# Nanobody variants against a CinA domain protein

A phenylalanine at the end of a helix marks this site on the CinA C-terminal domain-containing protein from Pseudomonadota. Nearby lie an alanine-rich helix, several loops and short stretches of strand.

Target sequence: MERYSDAHLQSLTQALANAMTSGQNMLVTAESCTGGWLAKCCTDRAGSSAWFLYGIVSYSNHAKQRFLNVSPRTLSTFGAVSEQTAAEMAAGALAEPEATISVAITGIAGPTGGSPEKPVGMVCFAWADRTGTVTTATHHFAGNRDEVRRAAVATAIEGLLKTGNMTTGH

Starting nanobody (VHH): QLQLVESGGGLVQAGGSMRLSCAASGFTPFTFLGWHRQAPGKQRELVAKIFYGFTSYDDSVKGRFTISRDNTKNTVYLQMNSLKVEDTAVYYCAAKVRRGLALETYWGQGTQVTVSS

All structures and outcomes were computed by predicting complexes and comparing their interfaces; none was measured.

## Lys96Leu

Binder Lys96, in CDR3, rested against target Asn69. As far as predicted binding went, Lys96Leu was highly detrimental. The mutant could not be placed reliably on the target, and the old contact does not explain so large a loss.

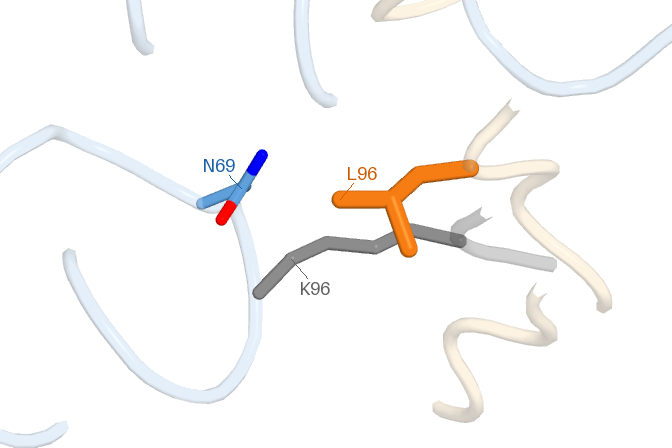
Lys96Leu beside target Asn69, with the old side chain gray, the new one orange and the target blue. These views use one predicted model apiece and draw its polar contacts as dashes; only those that persist from model to model count as bonds in the text.

## Leu103Val

Binder Leu103, also in CDR3, lay across target Phe67, Leu68 and Asn69. With Leu103Val, the binder was expected to bind far less avidly, so the start remained the running best. No dependable pose emerged. Valine, shorter and branched close to the backbone, may not span this stretch.

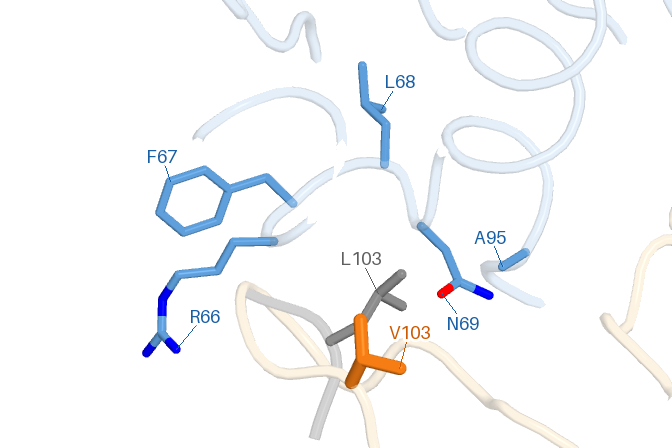
Leu103Val with target Arg66, Phe67, Leu68 and Asn69.

## Phe54Trp

In CDR2, binder Phe54 covered target Ala91, Ala128, Gly132 and Val134. Introducing Phe54Trp brought an improvement in predicted binding, and this mutant became the running best.

Tryptophan gave up target Ala128, kept the rest and reached Ala87 and Glu88. The larger ring probably covered this patch of mostly small residues more fully. Elsewhere, binder Glu45 gained a salt bridge to target Arg73, and binder Arg98 a hydrogen bond to the backbone of target Ala95.

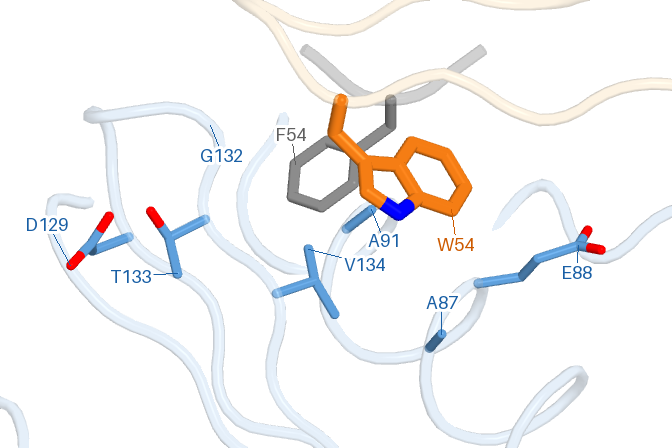
Phe54Trp with target Ala87, Glu88, Ala91, Gly132 and Val134.

## Arg98Lys

Binder Arg98, in CDR3, leaned on target Tyr54 and hydrogen-bonded to it and to the backbone of Phe67, Gly92 and Ala95. For modelled binding, Arg98Lys was severely detrimental.

Lysine kept the bond to target Tyr54 and formed a salt bridge with Glu96, but lost the backbone bonds. The bridge from binder Glu45 to target Arg73 also went. Charge alone was apparently insufficient, since lysine's amine cannot spread hydrogen bonds as widely as arginine's guanidinium.

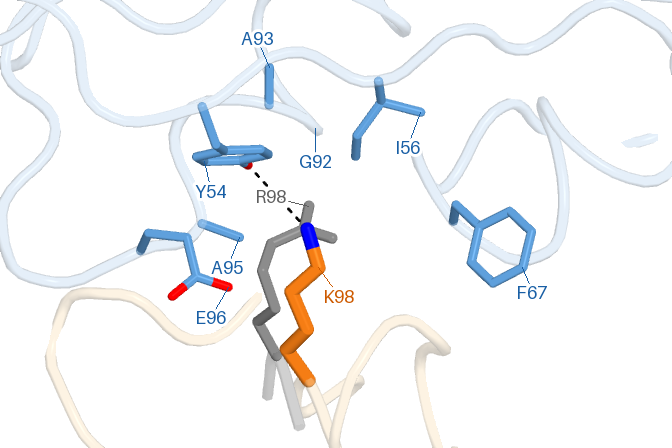
Arg98Lys with target Tyr54, Phe67, Gly92, Ala95 and Glu96.

## Arg98Glu

Another swap replaced the same arginine, with its bonds to target Tyr54 and the nearby backbone. With Arg98Glu, the binder was predicted to bind much less avidly, and its placement was uncertain. Glutamate cannot donate hydrogen bonds to backbone carbonyls, and target Glu96 may have repelled it.

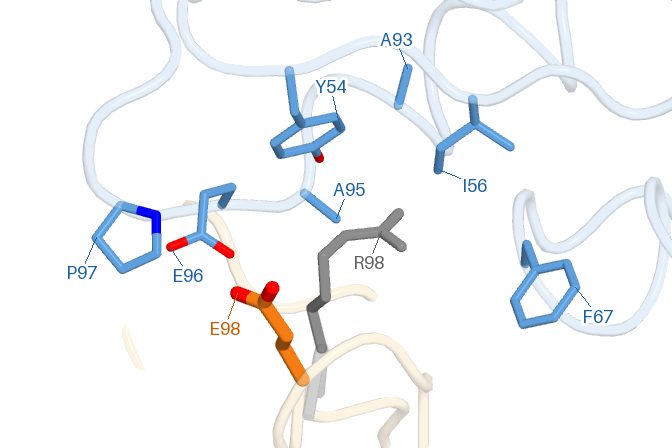
Arg98Glu laid onto the earlier design's pose, with target Tyr54, Phe67, Ala95 and Glu96.

## Phe30Pro+Lys96Thr

Binder Phe30, in CDR1, touched target Glu96 and Pro97, while binder Lys96 still met target Asn69. Introducing Phe30Pro+Lys96Thr improved computed binding, and both swaps joined the running best.

Proline kept the phenylalanine's contacts and added target Ala95, whereas threonine only grazed Asn69. Binder Phe51 and Tyr52 picked up target Ala91 and Leu94, respectively. Compact, rigid proline may have let the loops settle closer, but neither swap was tested alone, so neither can take the credit.

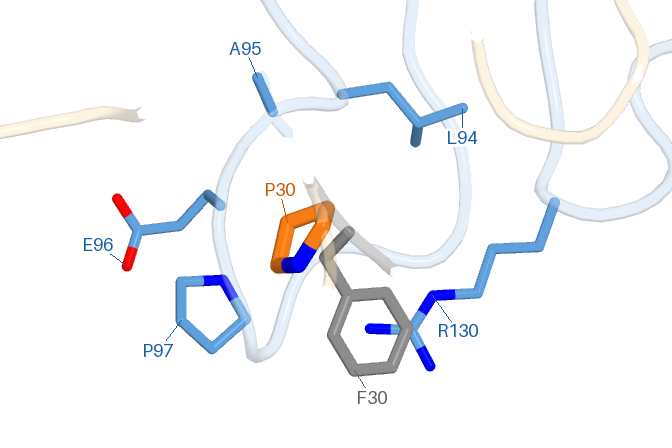
Phe30Pro with target Ala95, Glu96 and Pro97.

## Phe51Leu

Binder Phe51, in CDR2, sat against target Ala91, Leu94 and Ala95. In terms of predicted binding, Phe51Leu was beneficial, and it was carried forward.

Leucine retained target Leu94 and Ala95, while binder Tyr52 lost a backbone hydrogen bond with target Gly132. A smaller hydrophobic group may fit this helix more comfortably, though the contacts themselves do not explain the gain.

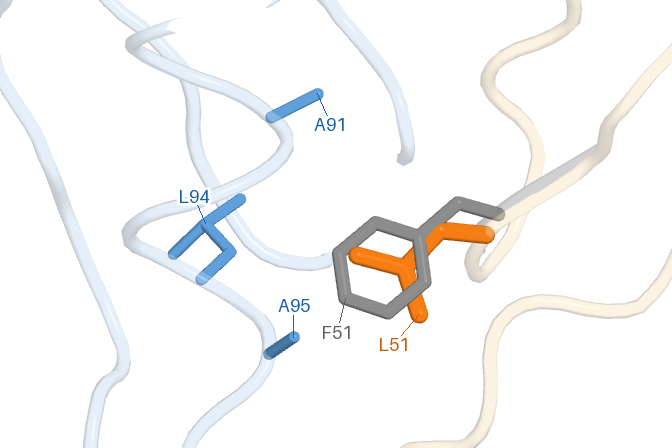
Phe51Leu with target Ala91, Leu94 and Ala95.

## Ser56Tyr

Binder Ser56, in CDR2, made only glancing contact with target Glu88. With Ser56Tyr, the binder was expected to bind much as before, and serine stayed. Tyrosine hydrogen-bonded to target Ser71 and pressed against Glu88, but binder Lys49 lost its own packing there, so the changes may have cancelled.

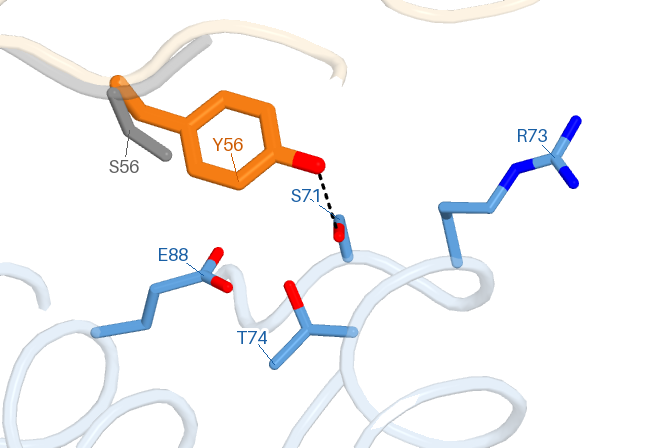
Ser56Tyr with target Ser71, Arg73, Thr74 and Glu88.

## Arg98Glu in the Leu51 background

By now, binder Arg98 had a salt bridge to target Glu96 alongside its bonds to Tyr54 and the target backbone. Introducing Arg98Glu gave a steep decline in predicted binding, again without a credible pose. The likely cause was again an acid in a site suited to a positive hydrogen-bond donor.

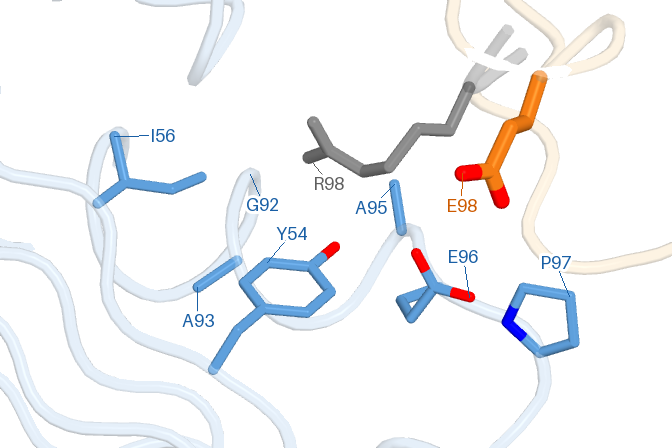
Arg98Glu laid onto the earlier design's pose, with target Tyr54, Gly92, Ala95 and Glu96.

## Ala102Glu+Leu103Met

In CDR3, binder Ala102 touched target Arg66 and Phe67. Binder Leu103 spanned target Phe67 to Asn69 and shared a backbone hydrogen bond with Arg66. As far as modelled binding went, Ala102Glu+Leu103Met was neutral, and the pair was not kept.

Methionine reproduced leucine's contacts, and glutamate added a salt bridge to target Arg66. That bridge may have barely repaid the cost of shedding water, or the swaps may have offset each other.

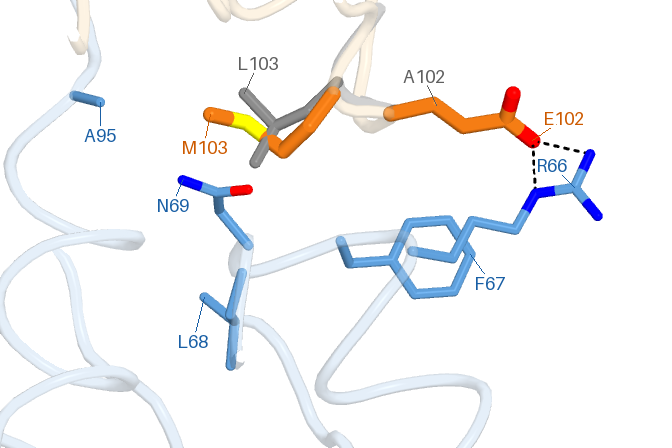
Ala102Glu+Leu103Met with target Arg66, Phe67, Leu68 and Asn69.

## Phe32Leu

Binder Phe32, in CDR1, nestled among target Asn69, Ala91, Gly92 and Ala95. With Phe32Leu, the binder was predicted to bind about as avidly, leaving the running best unchanged. Leucine reached only Asn69, and some CDR3 contacts lapsed, including the salt bridge to target Glu96. The tolerance suggests that an aromatic ring was not essential here.

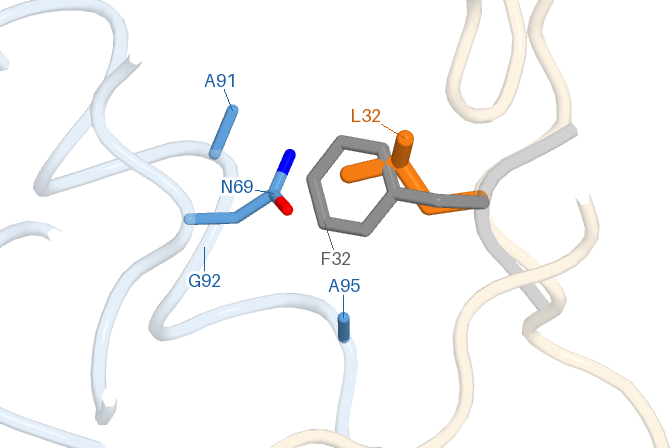
Phe32Leu with target Asn69, Ala91, Gly92 and Ala95.

## Gly53Asn

Binder Gly53, in CDR2, just brushed target Thr131 and Gly132. Introducing Gly53Asn produced no real shift in computed binding, so glycine stayed. Asparagine hydrogen-bonded to the Thr131 backbone, perhaps merely replacing a bond to water.

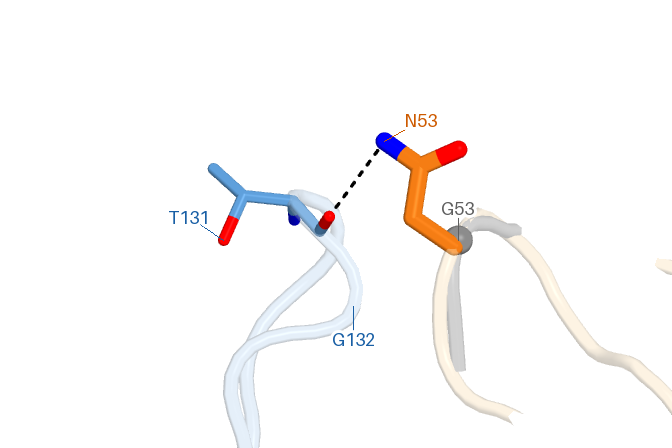
Gly53Asn with target Thr131 and Gly132.

## Phe32Asp

This mutant returned to binder Phe32 and its seat among target Asn69, Ala91, Gly92 and Ala95. For predicted binding, Phe32Asp was strongly detrimental.

Aspartate hydrogen-bonded to Asn69 but left the other residues untouched, and binder Arg98 lost its bridge to target Glu96. Leucine had shed similar contacts without harm, so the likelier cause was a charge placed against a largely nonpolar surface.

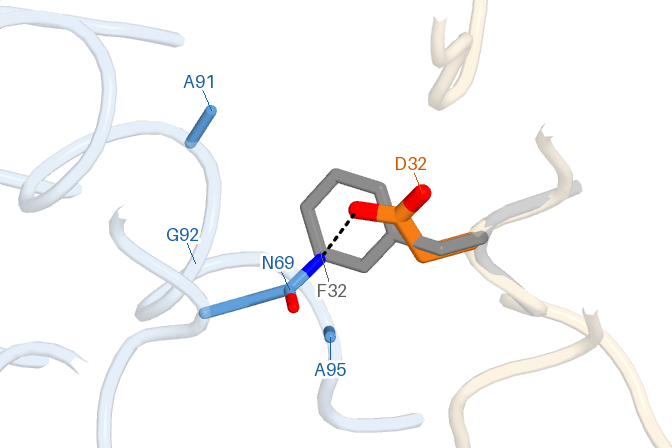
Phe32Asp with target Asn69, Ala91, Gly92 and Ala95.

## Lys49Ser+Leu51Val

In CDR2, binder Lys49 formed a salt bridge with target Glu88 and a hydrogen bond to the Asn69 backbone. Binder Leu51 lay on target Leu94 and Ala95. With Lys49Ser+Leu51Val, the binder was expected to bind far less avidly.

Serine found no lasting contact, and valine scarcely reached target Ala91. Binder Trp54 also lost target Glu88, and binder Arg98 its bond to target Tyr54. Both replacements were plausibly too short, but their effects cannot be separated.

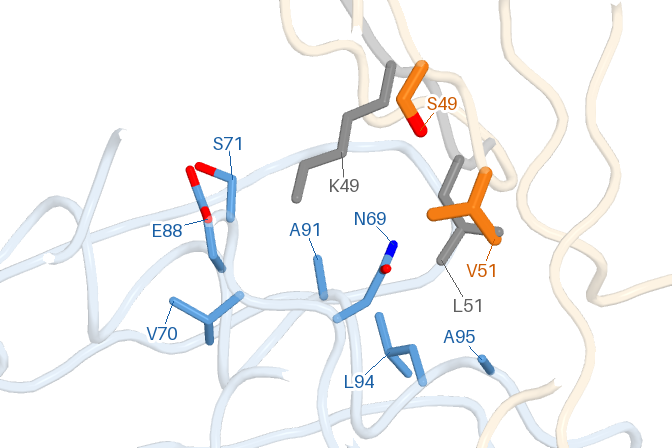
Lys49Ser+Leu51Val with target Asn69, Glu88, Ala91, Leu94 and Ala95.

## Thr96Tyr

Binder Thr96, in CDR3, had only marginal contact with target Asn69. Introducing Thr96Tyr left modelled binding about level, and threonine was retained.

Tyrosine packed against Asn69, and binder Leu51 and Leu103 gained target Ala91 and Gly92, respectively. Binder Phe32 lost those same residues, and binder Arg98 its bond to target Ala95, so contact seems mainly to have been redistributed.

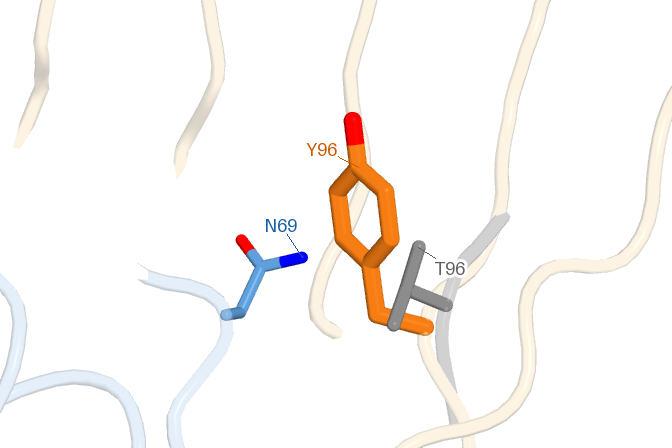
Thr96Tyr beside target Asn69.

## Leu103His

Binder Leu103 still covered target Phe67, Leu68 and Asn69, with its backbone bonded to Arg66. As far as predicted binding went, Leu103His was detrimental.

Histidine kept these contacts and added a hydrogen bond to the Phe67 backbone, while binder Lys49 lost its packing against target Glu88. Burying a polar ring probably cost more than the new bond returned.

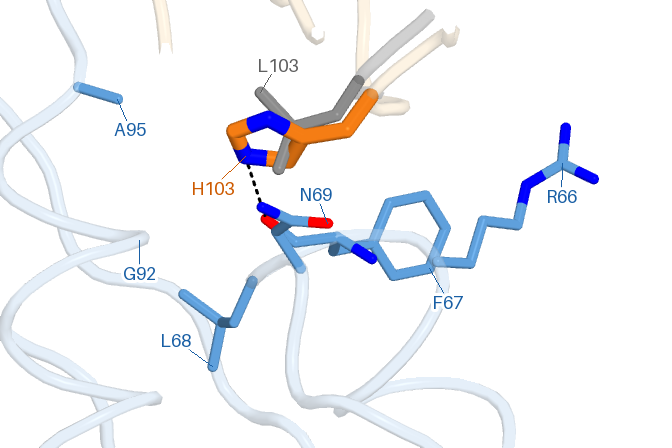
Leu103His with target Arg66, Phe67, Leu68 and Asn69.

## Phe30Pro+Phe51Leu+Phe54Trp+Lys96Thr

The best design overall carried these four swaps. Its interface was modelled with confidence, and its predicted binding was far better than the start's.

Final sequence: QLQLVESGGGLVQAGGSMRLSCAASGFTPPTFLGWHRQAPGKQRELVAKILYGWTSYDDSVKGRFTISRDNTKNTVYLQMNSLKVEDTAVYYCAATVRRGLALETYWGQGTQVTVSS

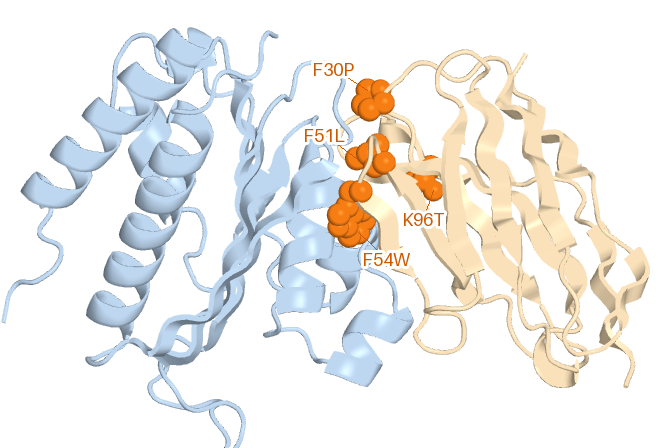
The whole final complex, with the target pale blue, the binder pale orange and side chains that differ from the start as orange spheres.

## What this target wants from a binder

In CDR3, the predictions favored arginine at binder position 98, bonding to target Tyr54 and the surrounding backbone, and leucine at 103, spanning target Phe67 to Asn69. Methionine also served there in a paired swap.

Along the target's alanine-rich helix, they favored hydrophobic binder residues sized to each spot: tryptophan at 54, leucine at 51, and phenylalanine or leucine at 32. Binder Pro30 and Thr96 were supported only as a pair. Binder Lys49 looked worth keeping opposite target Glu88, though it was never changed alone.

The predictions argued against lysine or glutamate at binder position 98, valine or histidine at 103, aspartate at 32, leucine at 96, and shortening 49 and 51 together. Mutants with added polar contacts from binder positions 53, 56 or 102 brought no predicted gain.